# Editing an antibody Fv against ribosomal RNA large subunit methyltransferase H

The target was ribosomal RNA large subunit methyltransferase H from Seleniivibrio. Its site was a mostly helical surface, bordered by loops, where hydrophobic side chains lay beside charged and polar ones.

Target sequence: MLIKIVMASKIKEPEIKALVDRYIKMSNGFMPVSVEVDKNRQGAQQKGLLVGMDPKGTKFTSESFAAWLNKRVETYGDITFYIGEAEGLPADVRASAKEFISLSEMTMAHRVSLLVLAEQVYRALTIINGHPYHK

Starting Fv sequences: VH: EVQLVESGGDLVKPGGSLKLSCAASGFYFSILSMSWVRQTPDKRLEWVATIDSDGSDTYYPDSVKGRFTISRDNAKNTLYLQMSSLKSEDSAMYYCARQGILNRALFDYWGQGTLVTVSA VL: DIVMTQSPSSLTVTAGEKVTMSCTSSQSLYDSKKKRDVLTWYQQKPGQPPKVLIYWASTRESGVPDRFTGSGSGTDFTLTISSVQAEDLAVYYCQNLINGRATFGGGTKLELK

All structures and binding outcomes here were computed predictions, not measurements. Binder residues are marked heavy or light, and numbering runs sequentially along each chain instead of following an antibody scheme.

In the starting model, heavy Tyr28, Ile31, Ile101 and Leu102 gathered around target Ile127 and Ile128. Heavy Asp52 and Asp57 formed salt bridges with target Lys71, heavy Asn103 lay against target Met1 and Glu74, and light Lys33 rested on target Tyr76. Each round edited the incumbent, meaning the best design up to that point.

## Round 1: heavy Ile31Met

The predicted affinity of the heavy Ile31Met variant, set against the incumbent, came out behind. This CDR-H1 isoleucine had nestled among target Glu63, Ala67, Ile127 and Ile128, whereas the methionine variant could not be placed reliably. A longer, more flexible side chain may have suited this spot between helices less well than a compact, branched one. The edit was dropped.

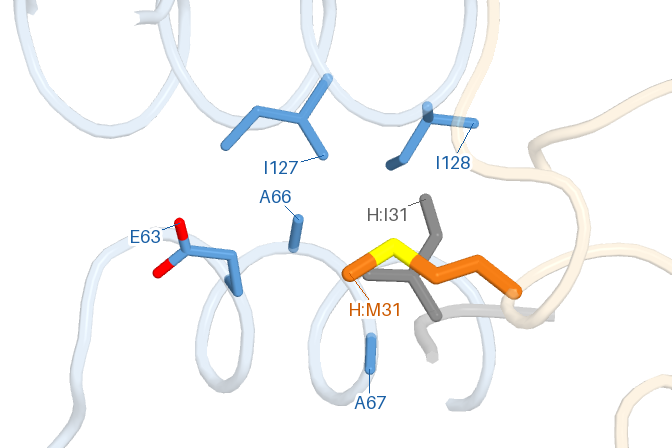
Heavy Ile31Met, with the old side chain in gray, the new one in orange, and target Glu63, Ala66, Ala67, Ile127 and Ile128 in blue. Here and below, any dashes link polar atoms that lie close in one sampled model; the description keeps to bonds found in a majority of the models.

## Round 2: heavy Tyr28Asn + Ala105Arg

The heavy Tyr28Asn + Ala105Arg form of the binder was predicted to grip the target less tightly. Heavy Tyr28, in CDR-H1, had lain against target Ile127 and His134 and hydrogen-bonded to the histidine's backbone, while heavy Ala105, in CDR-H3, had no lasting contact. The variant's pose was uncertain. Either the lost ring or the added bulky cation could have been responsible, and neither edit was kept.

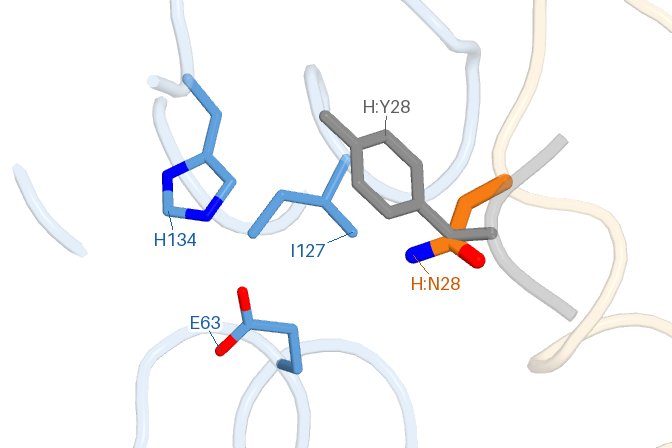
Heavy Tyr28Asn beside target Glu63, Ile127 and His134.

## Round 3: light Gly100Tyr

The takeaway for light Gly100Tyr was that predicted binding held about steady. The CDR-L3 glycine had made no persistent contact, and the tyrosine only grazed target Thr75. The ring probably buried too little surface to matter, and the incumbent stayed.

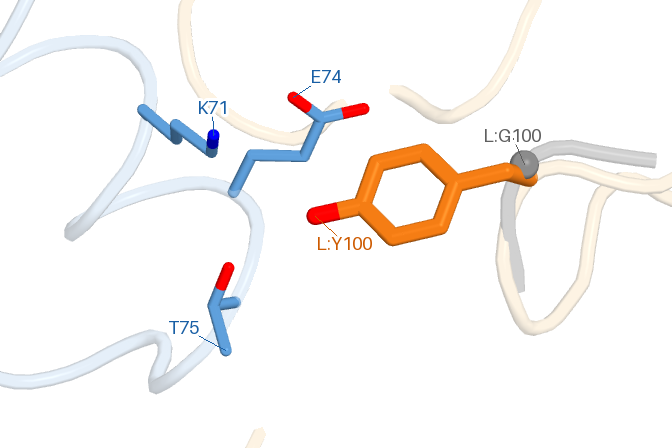
Light Gly100Tyr with target Lys71, Glu74 and Thr75.

## Round 4: heavy Leu102Ser

When the binder took on heavy Leu102Ser, the computed result was weaker binding. The CDR-H3 leucine had pressed against target Ile128 while its backbone hydrogen-bonded to target Asn70. No dependable pose emerged with serine. Serine could in principle make the same backbone bond, so lost hydrophobic bulk was the likelier cause. Leucine was retained.

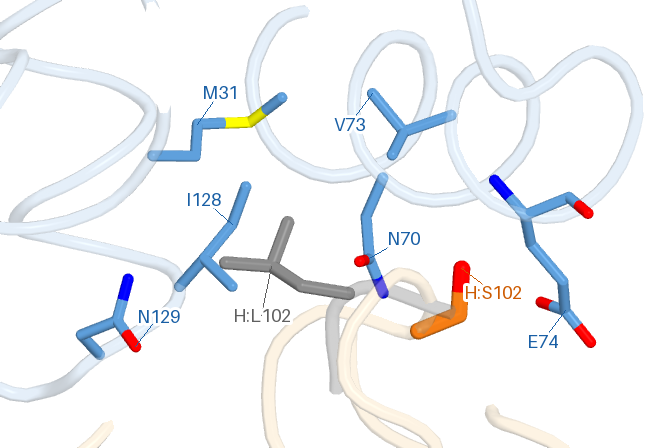
Heavy Leu102Ser among target Met31, Asn70, Val73, Glu74, Ile128 and Asn129.

## Round 5: heavy Tyr28Lys + Ile31Tyr

In modeled affinity, the heavy Tyr28Lys + Ile31Tyr variant trailed the incumbent. Both original CDR-H1 residues had touched target Ile127, and their replacements could not be located with confidence. Lysine may have covered that hydrophobic residue poorly, or tyrosine may have crowded the space beside target Ala67. The pair was discarded.

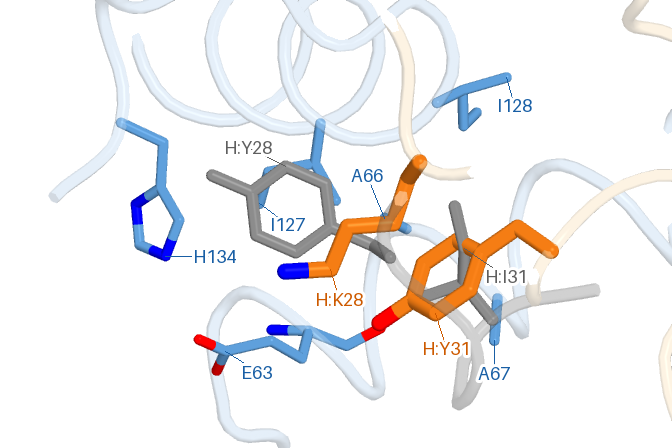
Heavy Tyr28Lys + Ile31Tyr with target Glu63, Ala66, Ala67, Ile127, Ile128 and His134.

## Round 6: heavy Tyr28Asn + Ile31Phe

With heavy Tyr28Asn + Ile31Phe, the binder was expected to hold the target more loosely. The edits removed the ring next to target His134 and introduced one where isoleucine had met target Ala67 and Ile128. The model settled on no clear arrangement. A ring at heavy position 31 apparently could not make up for one lost at heavy position 28, and the incumbent remained.

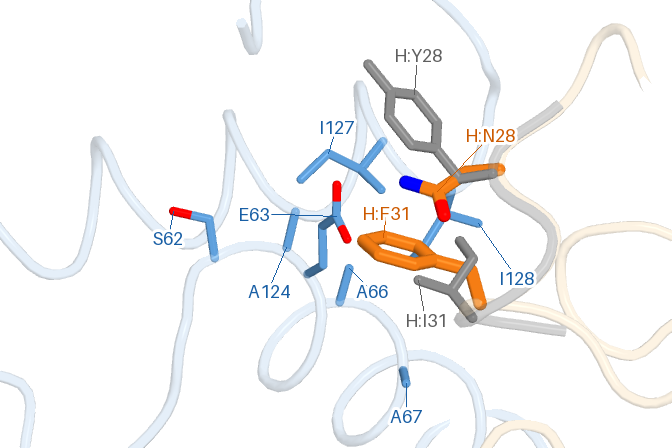
Heavy Tyr28Asn + Ile31Phe laid onto the earlier design's pose, near target Glu63, Ala66, Ala67, Ile127 and Ile128.

## Round 7: heavy Asp57Asn

For heavy Asp57Asn, the upshot was that predicted binding deteriorated. The CDR-H2 aspartate had formed a salt bridge with target Lys71, and the variant gave no trustworthy pose. Asparagine has nearly the same shape without the charge, which suggested that the charge mattered in this incumbent. The edit was not carried forward.

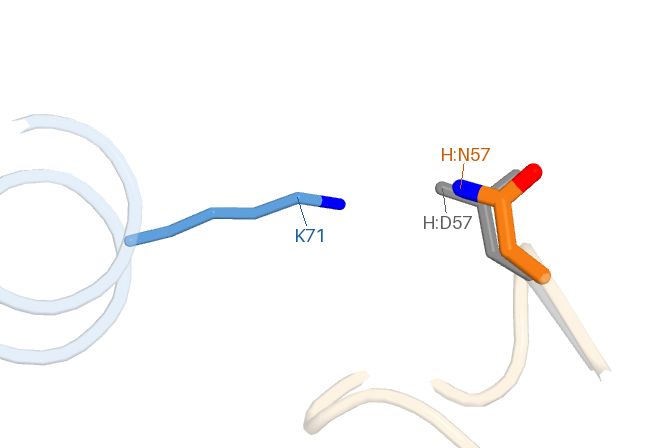
Heavy Asp57Asn and target Lys71.

## Round 8: heavy Ala105Ser

Giving the binder heavy Ala105Ser resulted in a predicted improvement in binding. Alanine at this CDR-H3 position had no stable partner, whereas serine brushed target Glu74. A small hydroxyl group plausibly suited the neighboring carboxylate, though so faint a contact explained the gain only in part. This variant became the incumbent.

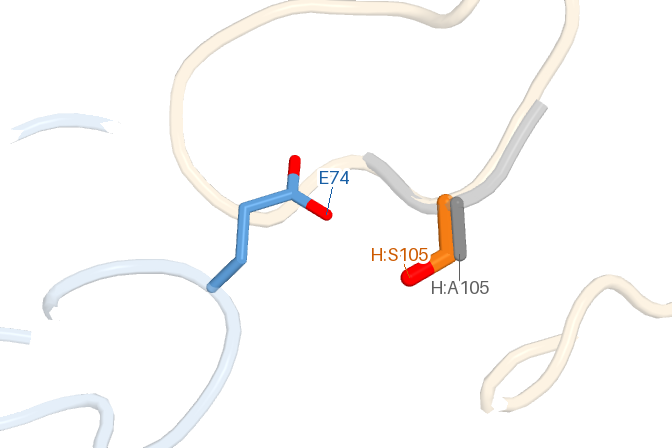
Heavy Ala105Ser and target Glu74.

## Round 9: heavy Asp57Asn + Ile101Val

The computed affinity of the heavy Asp57Asn + Ile101Val variant came out about even with the incumbent's. Heavy Asp57 now only skimmed target Lys71, and asparagine lost that touch. In CDR-H3, valine kept the isoleucine's contact with target Ile128 but gave up target Asn129. With the salt bridge already absent, removing the charge may have cost less than in round 7, although the valine could also have offset a loss. Neither edit was adopted.

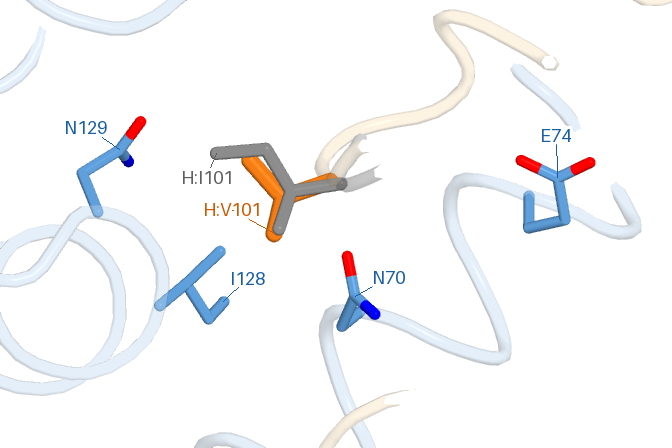
Heavy Ile101Val with target Asn70, Glu74, Ile128 and Asn129.

## Round 10: heavy Tyr28Ser + Arg104Tyr

The heavy Tyr28Ser + Arg104Tyr form was modeled as gripping the target far less tightly. Heavy Tyr28 had spanned target Glu63, Ile127 and His134, while heavy Arg104, in CDR-H3, had just reached target Glu74. The variant's placement was unresolved. Losing the broad tyrosine contact seemed the likelier cause, but the edits were not separated, and both were dropped.

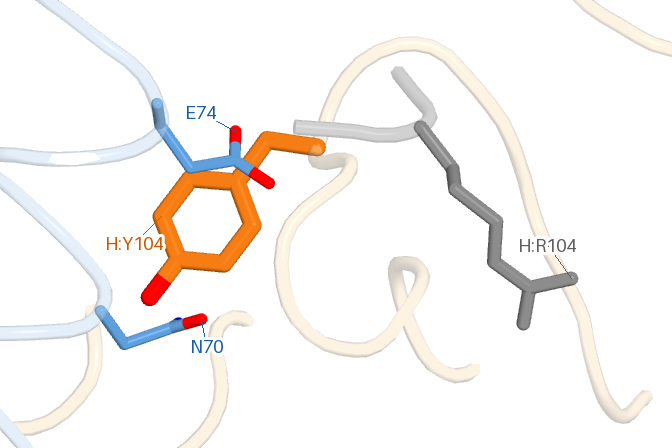
Heavy Arg104Tyr laid onto the earlier design's pose, with target Asn70 and Glu74.

## Round 11: heavy Tyr28Asp

The takeaway for heavy Tyr28Asp was that computed binding deteriorated sharply. The ring that had covered target Glu63, Ile127 and His134 was gone, and no reliable pose remained. Aspartate offers little nonpolar surface and may also have been repelled by target Glu63. The incumbent stood.

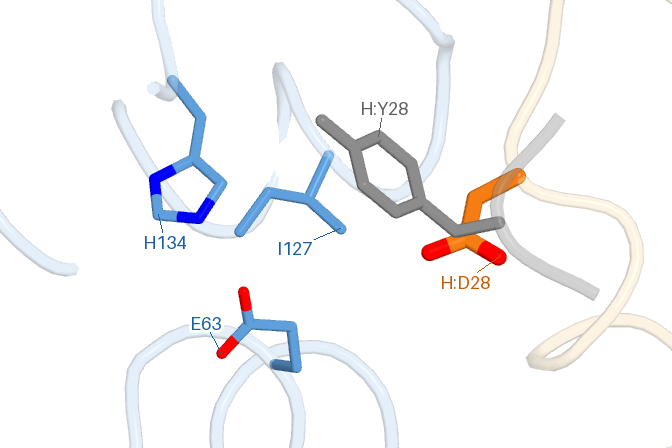
Heavy Tyr28Asp beside target Glu63, Ile127 and His134.

## Round 12: heavy Tyr28Lys

When the binder took on heavy Tyr28Lys, the predicted result was a large loss of binding. Lysine could in principle have paired with target Glu63, one of the tyrosine's partners, but the variant could not be positioned with any certainty. Since both charges fared badly, the position probably depended on the ring's broad packing surface. Tyrosine was kept.

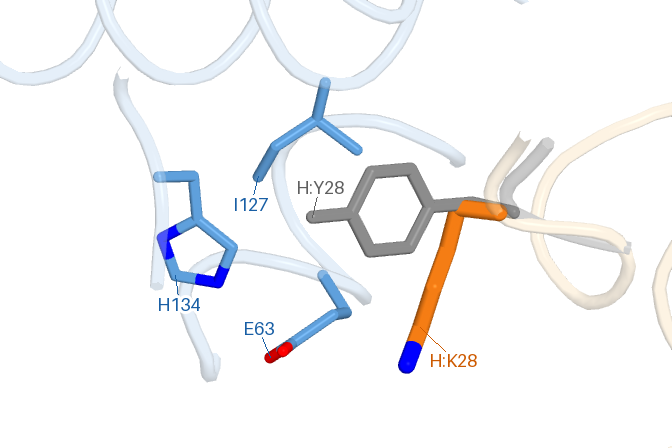
Heavy Tyr28Lys beside target Glu63, Ile127 and His134.

## Round 13: heavy Asp57Phe

Set against the incumbent, the heavy Asp57Phe variant fell behind in predicted affinity. Old and new side chains alike made only glancing contact with target Lys71, so the contacts did not explain the result. A hydrophobic ring may simply have been a poorer neighbor for the lysine's charge. The edit was set aside.

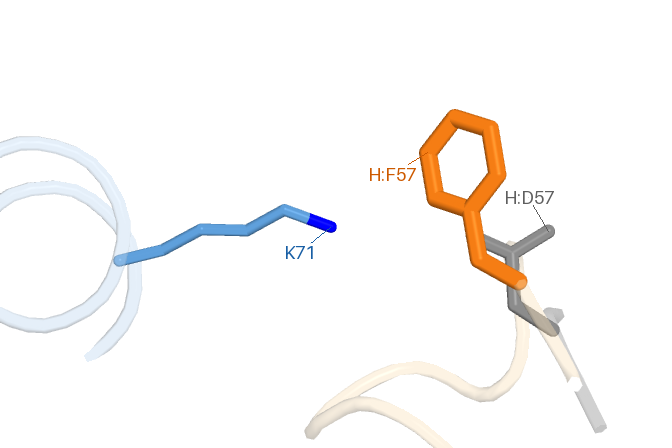
Heavy Asp57Phe and target Lys71.

## Round 14: heavy Leu32Phe + Ile101Pro

The heavy Leu32Phe + Ile101Pro form was predicted to grip the target more tightly. In CDR-H1, leucine had scarcely met target Asn70, whereas phenylalanine settled against target Ile128. In CDR-H3, proline kept the contact with target Ile128 and lost the one with target Asn129.

Nearby, heavy Ile31 traded target Ile128 for Asn70, heavy Asn103 gained a hydrogen bond to the backbone of target Val73, and light Lys34 lost one to the backbone of target Glu74. The ring may have covered the hydrophobic patch better, and proline may have stiffened its loop, but neither was tested alone. Both entered the incumbent.

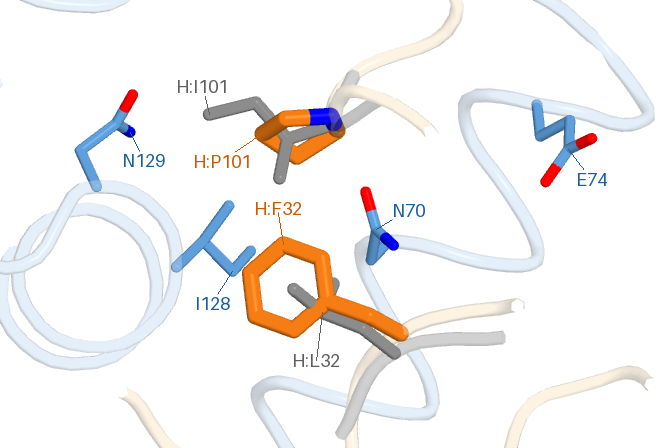
Heavy Leu32Phe + Ile101Pro with target Asn70, Glu74, Ile128 and Asn129.

## Round 15: heavy Ile31Val

For heavy Ile31Val, the upshot was that modeled binding improved. Isoleucine had touched target Ala66, Ala67, Asn70 and Ile127. Valine kept the alanine contacts, met target Ile128 in place of Ile127, and hydrogen-bonded through its backbone to target Asn70. Heavy Tyr28 regained target His134, while heavy Asn103 lost its bond to target Val73.

Valine retains isoleucine's branching with one carbon fewer, which may have let CDR-H1 sit more snugly against the helix. That reading also fitted the loss with the longer methionine in round 1. The edit was carried forward.

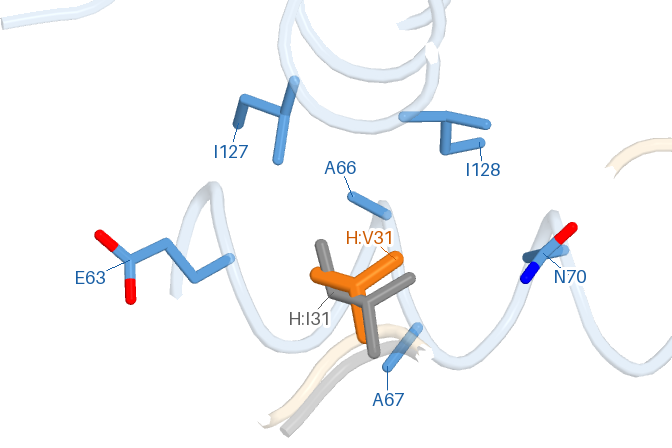
Heavy Ile31Val among target Glu63, Ala66, Ala67, Asn70, Ile127 and Ile128.

## Round 16: heavy Asn103Gly + light Val38Leu

Giving the binder heavy Asn103Gly + light Val38Leu resulted in a large improvement in predicted binding. Glycine gave up the asparagine's packing against target Met1, Val73 and Glu74 but preserved its backbone hydrogen bond to Glu74. Light position 38, in CDR-L1, had no steady contact before or after. Elsewhere in that loop, light Lys33 gained contact with target Tyr76, and light Lys34 with target Met1.

Removing the CDR-H3 side chain may have made room for the light chain, or leucine may have shifted CDR-L1 from within. The credit could not be divided, and the pair joined the incumbent.

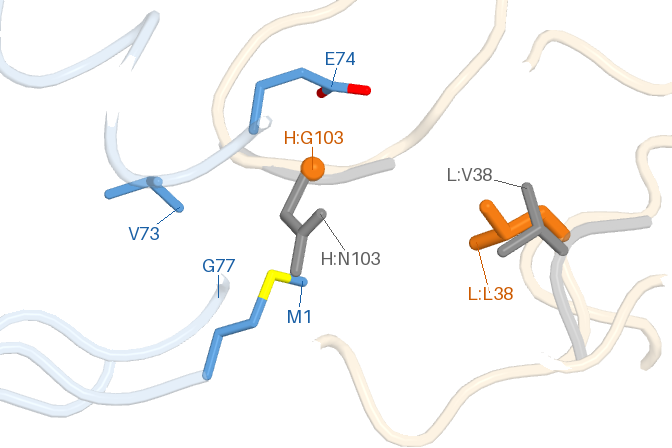
Heavy Asn103Gly + light Val38Leu with target Met1, Val73, Glu74 and Gly77.

## Round 17: heavy Tyr28Arg + Asp52Ser

The expected affinity of the heavy Tyr28Arg + Asp52Ser variant came out behind the incumbent's. Arginine still lay against target Glu63 and Ile127 and added a salt bridge to the glutamate, but it lost target His134. In CDR-H2, serine made no lasting contact where aspartate had paired with target Lys71. The new salt bridge apparently did not repay the combined losses, and the incumbent was unchanged.

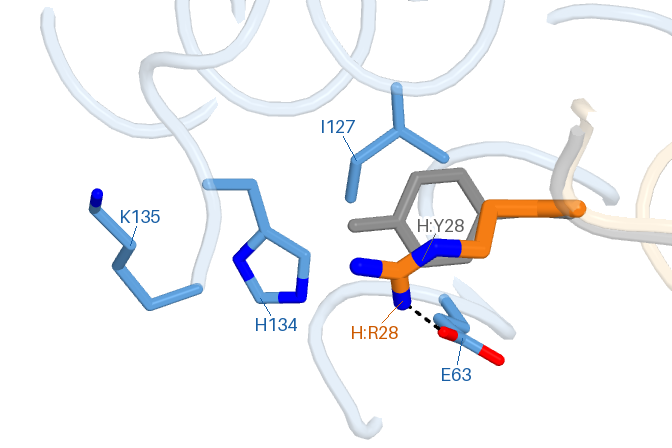
Heavy Tyr28Arg beside target Glu63, Ile127, His134 and Lys135.

## The final design

The best design was the incumbent from round 16, carrying heavy Ile31Val + Leu32Phe + Ile101Pro + Asn103Gly + Ala105Ser and light Val38Leu. It was predicted to bind far better than the start, and its interface was modeled with confidence.

Final Fv sequences: VH: EVQLVESGGDLVKPGGSLKLSCAASGFYFSVFSMSWVRQTPDKRLEWVATIDSDGSDTYYPDSVKGRFTISRDNAKNTLYLQMSSLKSEDSAMYYCARQGPLGRSLFDYWGQGTLVTVSA VL: DIVMTQSPSSLTVTAGEKVTMSCTSSQSLYDSKKKRDLLTWYQQKPGQPPKVLIYWASTRESGVPDRFTGSGSGTDFTLTISSVQAEDLAVYYCQNLINGRATFGGGTKLELK

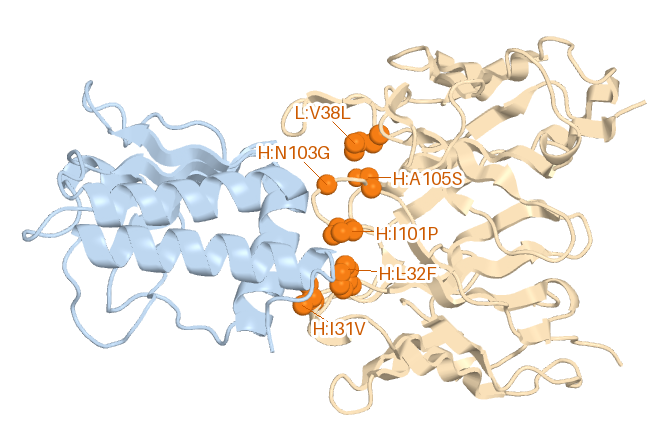
The whole final complex, with the target in pale blue, the binder in pale orange, and side chains that differ from the start as orange spheres.

## What this target wants from a binder

The predictions favored close hydrophobic cover of target Ile127 and Ile128. Heavy position 28 did best with tyrosine, which also reached target Glu63 and His134. Heavy position 31 preferred a small, branched valine against target Ala66 and Ala67. Heavy Phe32 and Pro101, favored as a pair, met target Ile128, as did heavy Leu102, which extended to target Met31, Val73 and Leu125. The backbones of heavy Val31 and Leu102 hydrogen-bonded to target Asn70.

Around that patch, the favored design matched the target's polar groups. Heavy Asp52 and Asp57 both formed salt bridges with target Lys71 in the final model, and the small heavy Gly103 and Ser105 hydrogen-bonded to target Glu74, though the glycine was tested only alongside light Leu38. Light Lys34 and Lys35 paired with target Glu74 and Asp78 respectively, with light Lys35 also close to the like charge of target Lys47. Light Lys33 rested on target Tyr76, and light Trp56 on target Met1. These contacting light residues were never edited, so their importance remained untested.

The predictions argued against replacing heavy Tyr28 with a charged residue, lengthening heavy position 31, making heavy Leu102 small and polar, or putting a hydrophobic ring at heavy position 57. Neutralizing heavy Asp57 was at best tolerated. On the weaker evidence of paired edits, they also disfavored small polar residues at heavy position 28, aromatic rings at heavy position 31, and loss of the acid at heavy position 52.